# Shaping a minibinder against shikimate kinase

The target is shikimate kinase from Gemmatimonadota, an enzyme of the pathway that makes aromatic amino acids. The site spans several helices and neighbouring loops, and the binder has 63 residues.

Target sequence: MPRKIWLVGLSGSGKSTVGPILARRLGYRFVDLDREIEARAGESISRMFRRRGEGEFRRLEAAAAARAARKKNVVVATGGGWMARRDIDRTSGGRVRVWLRVRPETAIHRLSREGAGARPLLAGPDPADALATLLAAREAAYAEAEVVLETDGREPEDVVEVALRSLRHFAAGRQGGREGPTDGRTEGQQEN

Starting binder: MTKLEELFFMVMSGGFEDITYEELKEFSKLSKTKEFKKIVKKYLKEVKFFSKEAKKALEKFLK

All structures here are computed, and every verdict on binding comes from a prediction about the interface, not a measurement. Each variant is compared with the baseline, the best design so far. Changed residues belong to the binder, and the residues they touch belong to the target.

## Binder loops and helix 4

What does Lys48→Phe do in a loop? The starting design has no reliable placement on the target, so the lysine has no known partners.

Result: The variant ranks lower and is dropped. Its placement is also uncertain, leaving no contacts to explain why.

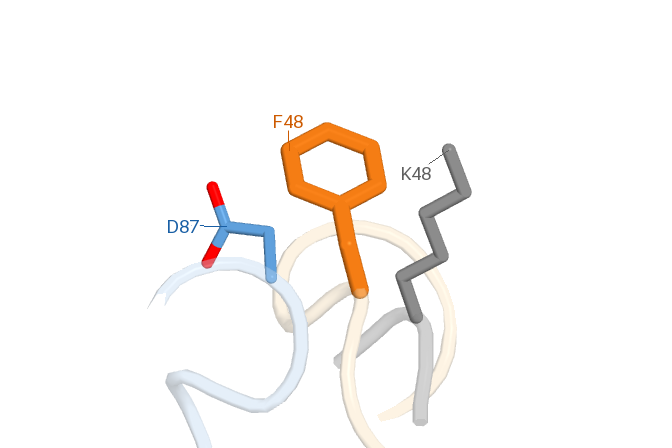
Lys48→Phe near target Asp87, with the old side chain gray, the new one orange and target residues blue. In every panel, a dashed line is a polar contact in that particular model; the text counts only contacts that most of the models share.

How does Asp18→Pro fare in another loop, where the aspartate likewise has no known partners?

Result: The calculation disfavors it, and the aspartate stays. Proline restricts the backbone, but without a dependable model the cause is unknown.

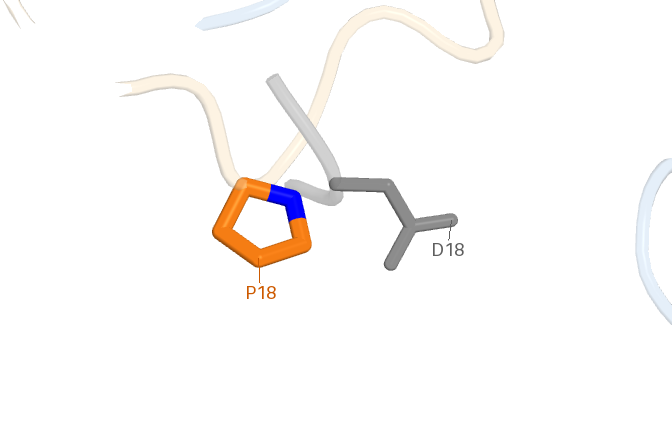
Asp18→Pro, with the old binder overlaid on the new pose and no target residue close enough to draw.

What follows from Ala57→Ile in helix 4, where the alanine has no established contacts?

Result: This ranks higher and becomes the baseline. The binder now has a defined position, with Ile57 against Thr133, Ala136 and Ala137. These small residues probably leave room for a larger nonpolar side chain.

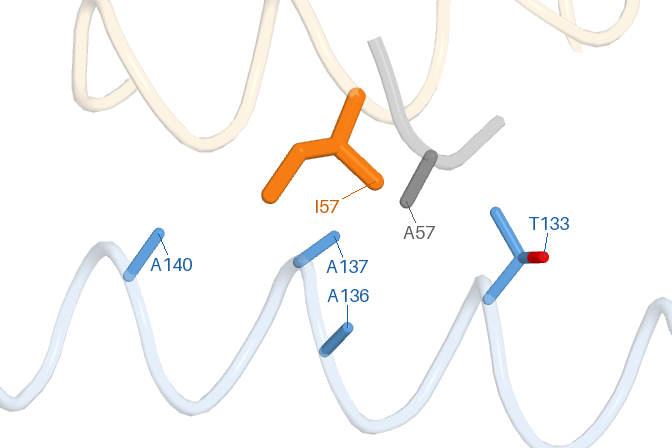
Ala57→Ile with target Thr133, Ala136, Ala137 and Ala140.

## Helices 1 and 2 and the loop between them

What does Phe27→His do in helix 2, where phenylalanine rests on Ala130, Leu131 and Leu134?

Result: It ranks far worse and is discarded. The binder loses its reliable placement, possibly because a polar ring suits this greasy patch poorly.

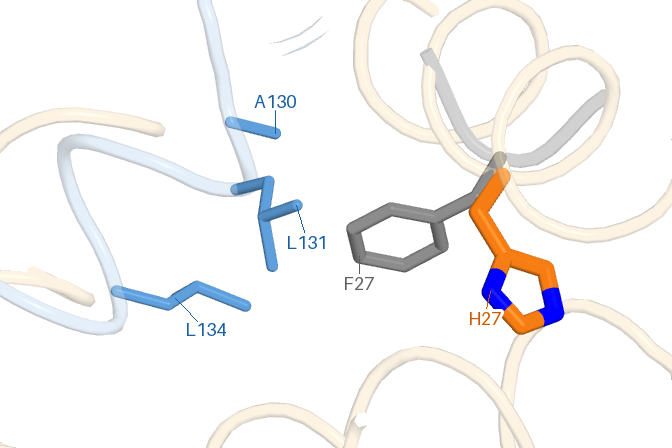
Phe27→His overlaid on the earlier pose, with target Ala130, Leu131 and Leu134.

How does Ser13→Tyr fare in helix 1, where serine lies against Phe49?

Result: The modelled interaction gets stronger, and the change is kept. Tyr13 contacts Phe49, Glu54, Phe57, Arg58 and Gly81, hydrogen-bonding to Glu54 and Arg58, while its backbone bonds with those of Gly80 and Gly81. A ring with a polar tip seems well matched to this partly aromatic, partly charged pocket.

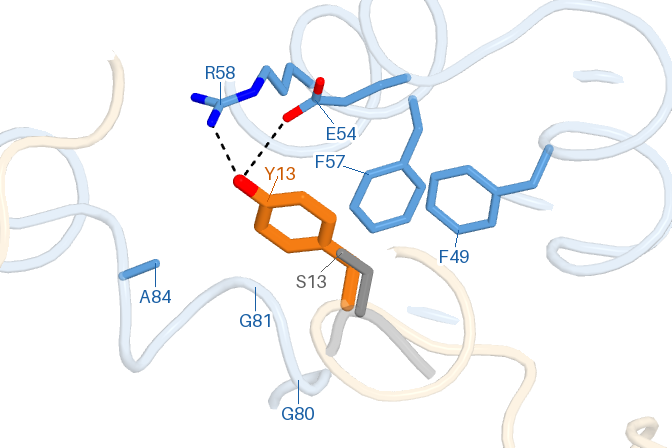
Ser13→Tyr with target Phe49, Glu54, Phe57, Arg58, Gly80 and Gly81.

What about Phe16→His in the loop, where phenylalanine sits against Ile108, Leu111 and Leu135?

Result: The calculation strongly disfavors it, so Phe16 stays. No dependable placement survives, suggesting that this baseline relies on those nonpolar contacts.

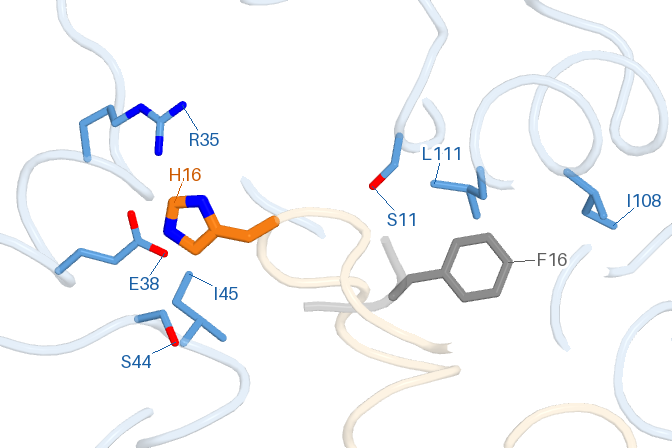
Phe16→His overlaid on the earlier pose, with target Ser11, Ile108 and Leu111.

What happens with Val11→Phe, Phe16→Trp, Glu17→Asn and Phe50→Arg together? Val11 touches Leu131 and Leu134, and its backbone bonds to Arg138. Phe16 meets Ile108, Leu111 and Leu135. Glu17 bonds to Ser11 and touches Leu111, while Phe50 rests on Met83 and Arg86.

Result: The set ranks far lower and is dropped. Trp16 keeps the old partners and adds a bond to Ser11, but Phe11 loses Leu134, and Asn17 and Arg50 only graze the target. Those losses may explain the fall, though no single change can be blamed.

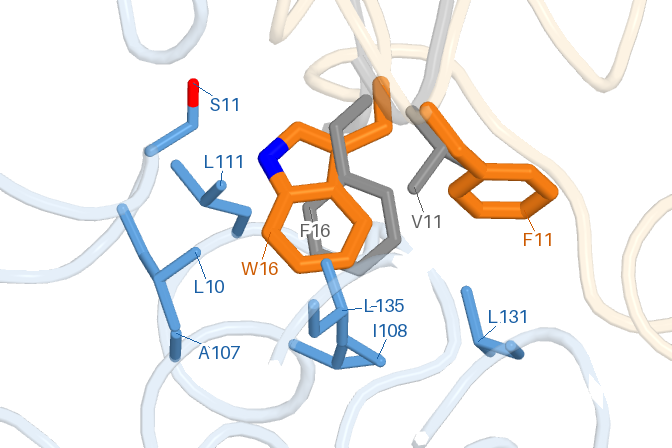
Phe16→Trp and Val11→Phe with target Ser11, Ile108, Leu111, Leu131 and Leu135.

## Helices 2, 3 and 4

What does Leu58→Gln do in helix 4, where leucine contacts Ala137?

Result: The change is predicted to be very damaging and is not kept. The binder's position becomes uncertain, perhaps because an amide disturbs nonpolar packing at the interface or within the binder.

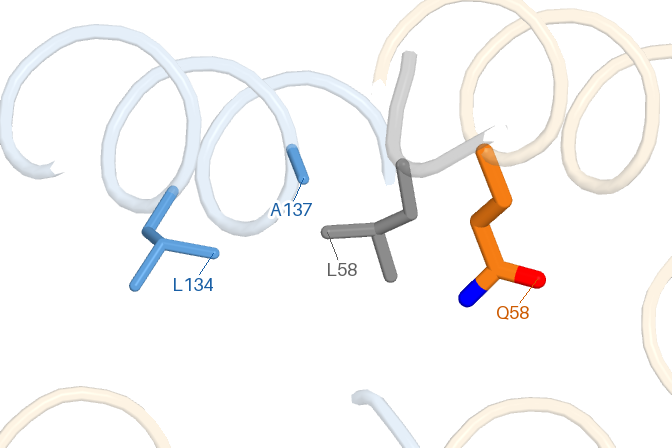
Leu58→Gln overlaid on the earlier pose, with target Leu134 and Ala137.

How does Tyr43→Trp fare in helix 3, where tyrosine only brushes Met83?

Result: It ranks about level, leaving the baseline unchanged. Tryptophan merely skims Glu54, so this position probably contributes little directly.

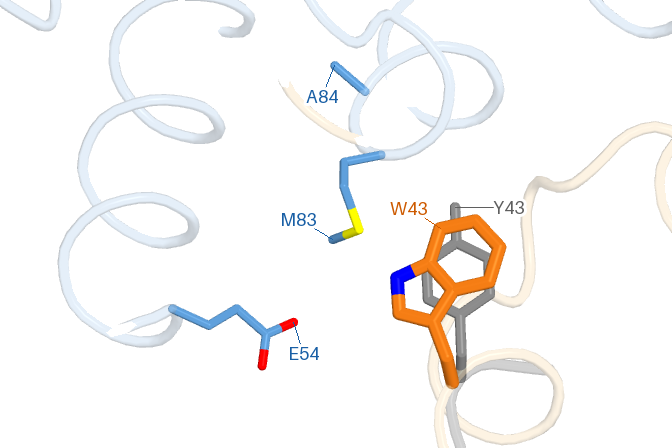
Tyr43→Trp with target Glu54, Met83 and Ala84.

What comes of Phe27→Val, with the ring now resting on Ala130 and Leu134?

Result: Valine is predicted to be tolerated, with no gain, so Phe27 remains. Val27 hardly reaches Leu134, while other contacts come and go. Set beside histidine, this suggests that nonpolar character matters more here than size.

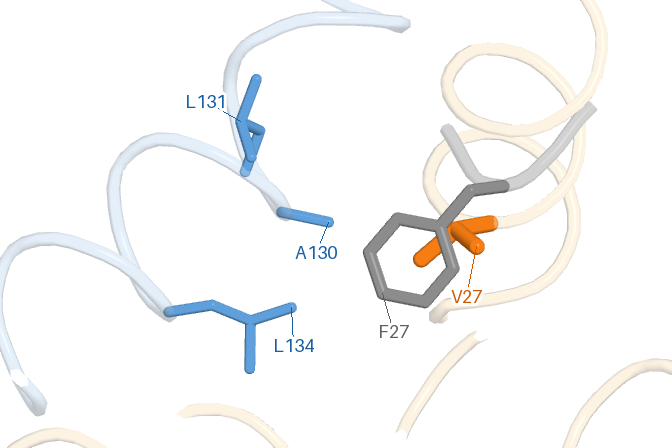
Phe27→Val with target Ala130, Leu131 and Leu134.

And Ser28→Trp next door, where serine lightly touches Leu121 and Asp129?

Result: It ranks worse and is set aside. Tryptophan does settle against Leu121, and new contacts appear elsewhere, so the contacts do not explain the decline.

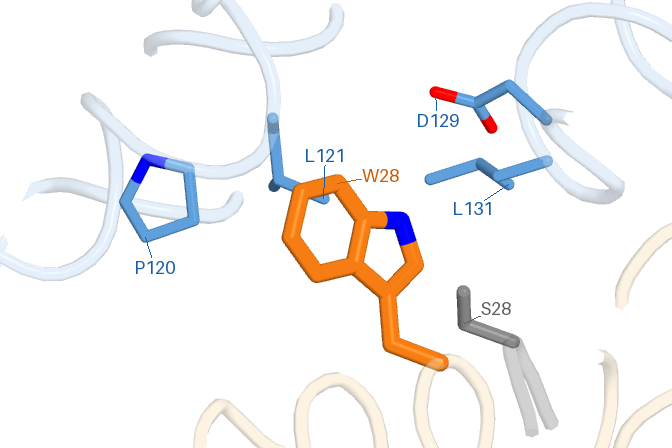
Ser28→Trp with target Pro120, Leu121, Asp129 and Leu131.

What does Ile57→Lys do where isoleucine covers Thr133, Ala136 and Ala137?

Result: The modelled interaction gets much weaker, and Ile57 stays. Placement is unreliable again, as with alanine. This patch apparently needs nonpolar bulk and offers a charge no partner.

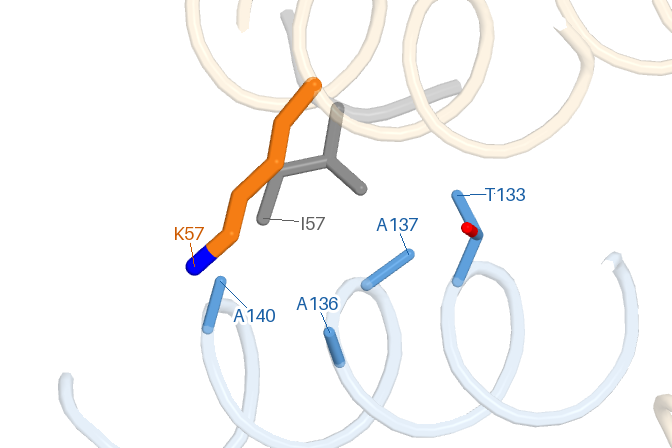
Ile57→Lys overlaid on the earlier pose, with target Thr133, Ala136 and Ala137.

## The loop after helix 1 and the surrounding contacts

How does Glu17→Gln fare, where glutamate hydrogen-bonds to Ser11 and lies against Leu111?

Result: The variant ranks far lower, has no dependable placement and is dropped. Glutamine has nearly the same shape, so the negative charge probably matters. The earlier set containing Asn17 fits that reading.

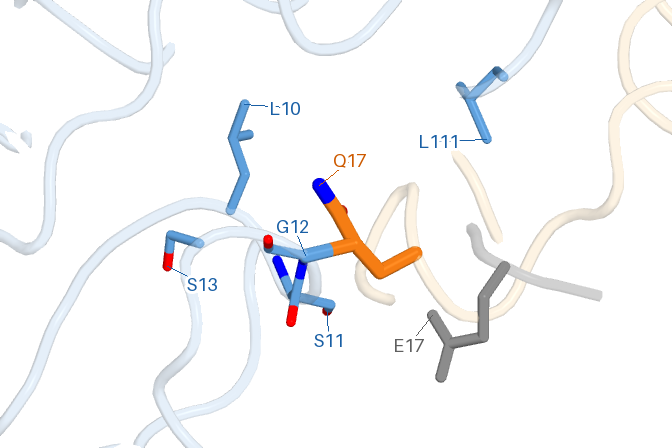
Glu17→Gln with target Leu10, Ser11, Gly12 and Leu111.

What happens with Gly14→Asp, Gly15→Gln, Val47→Asn and Glu53→Lys together? Each old residue makes only glancing contact: Gly14 with Ile45 and Phe49, Gly15 with Ile45 and Ser46, Val47 with Arg58, and Glu53 with Ala140.

Result: The calculation favors the set, and it becomes the baseline. Asp14 forms salt bridges with Lys15 and Arg138 and bonds to the backbone of Ser11. Gln15 lies against Ile45, Ser46 and Phe49, Asn47 bonds to Arg58, and Lys53 rests on Ala140. An acid plausibly suits this positively charged spot, but the credit cannot be divided.

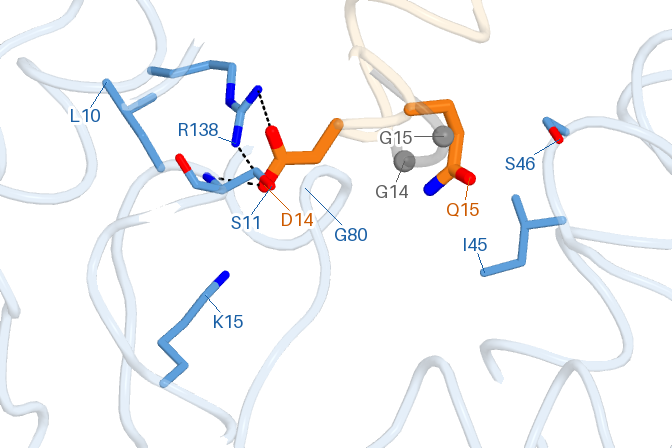
Gly14→Asp and Gly15→Gln with target Ser11, Lys15, Ile45, Ser46 and Arg138.

What does Phe27→Leu do, with the ring still against Ala130 and Leu134?

Result: It ranks better and is carried forward. Leucine touches both only lightly, but the backbones of binder Glu17 and Ile19 gain bonds to Arg110, and binder Tyr21 reaches Gly115. A smaller side chain that remains nonpolar may let the binder settle differently, although valine brought no gain on an earlier baseline.

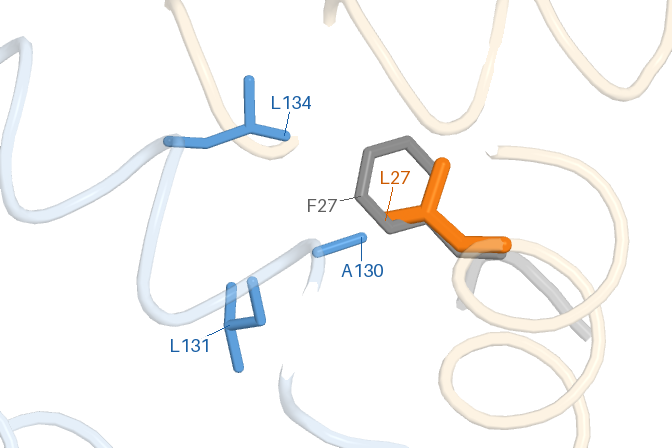
Phe27→Leu with target Ala130, Leu131 and Leu134.

What follows from combining Phe16→His, Ser28→Asn, Tyr43→Phe and Phe50→Leu? Phe16 now touches Ser11, Ala107, Ile108 and Leu135, and Ser28 bonds to the backbone of Pro127. Tyr43 has no steady partner, and Phe50 grazes Arg86 and Ala141.

Result: The combination is predicted to be advantageous and is kept. His16 touches Ile108 and hydrogen-bonds to Arg138, Asn28 bonds to the backbone of Ala130, Phe43 brushes Met83, and Leu50 meets Ala84. Histidine at 16 ranked far worse alone on an earlier baseline, so its effect seems to depend on its surroundings. The other changes may also mask a cost.

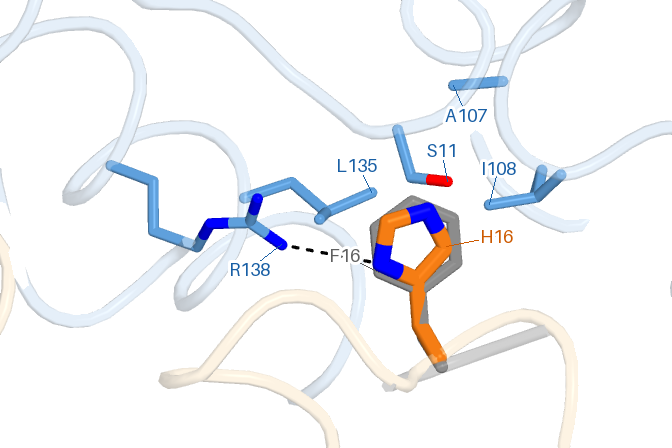
Phe16→His with target Ser11, Ala107, Ile108, Leu135 and Arg138.

## The whole interface

That variant is the best overall. It ranks far above the start, and its interface is predicted with confidence.

Final binder: MTKLEELFFMVMYDQHEDITYEELKELNKLSKTKEFKKIVKKFLKENKFLSKKAKKILEKFLK

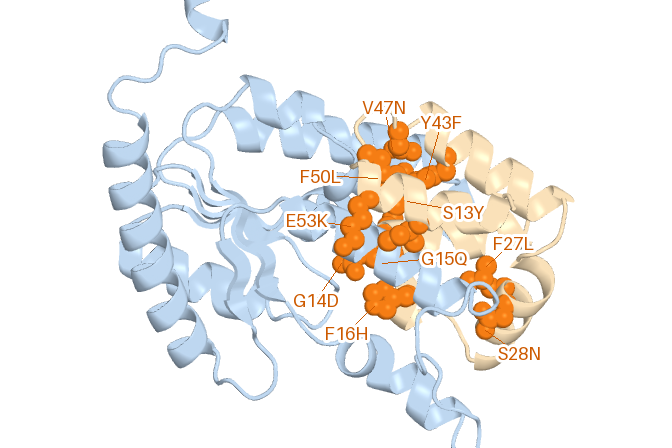
The final complex, with the target pale blue, the binder pale orange and side chains that differ from the start as orange spheres.

What does this target want from a binder? The predictions favor nonpolar side chains along the target helix spanning Ala130 to Ala137, particularly isoleucine at binder position 57 and leucine at 27 and 58. Binder Phe8, Val11, Met12 and Phe61 also cover that surface in the model. Tyrosine is favored at 13, reaching target Phe49, Phe57 and Glu54.

The predictions also favor acids in the binder loop facing the target's positive charges. Glu17 pairs with target Arg110 in the final model, and Asp14 with target Lys15 and Arg138, although Asp14 was only tested in a group. Position 16 accepts phenylalanine, with histidine succeeding only in a later combination.

The calculation argues against removing the charge at 17, placing tryptophan at 28, or putting histidine at 27, lysine at 57 or glutamine at 58, where the target presents a largely nonpolar face.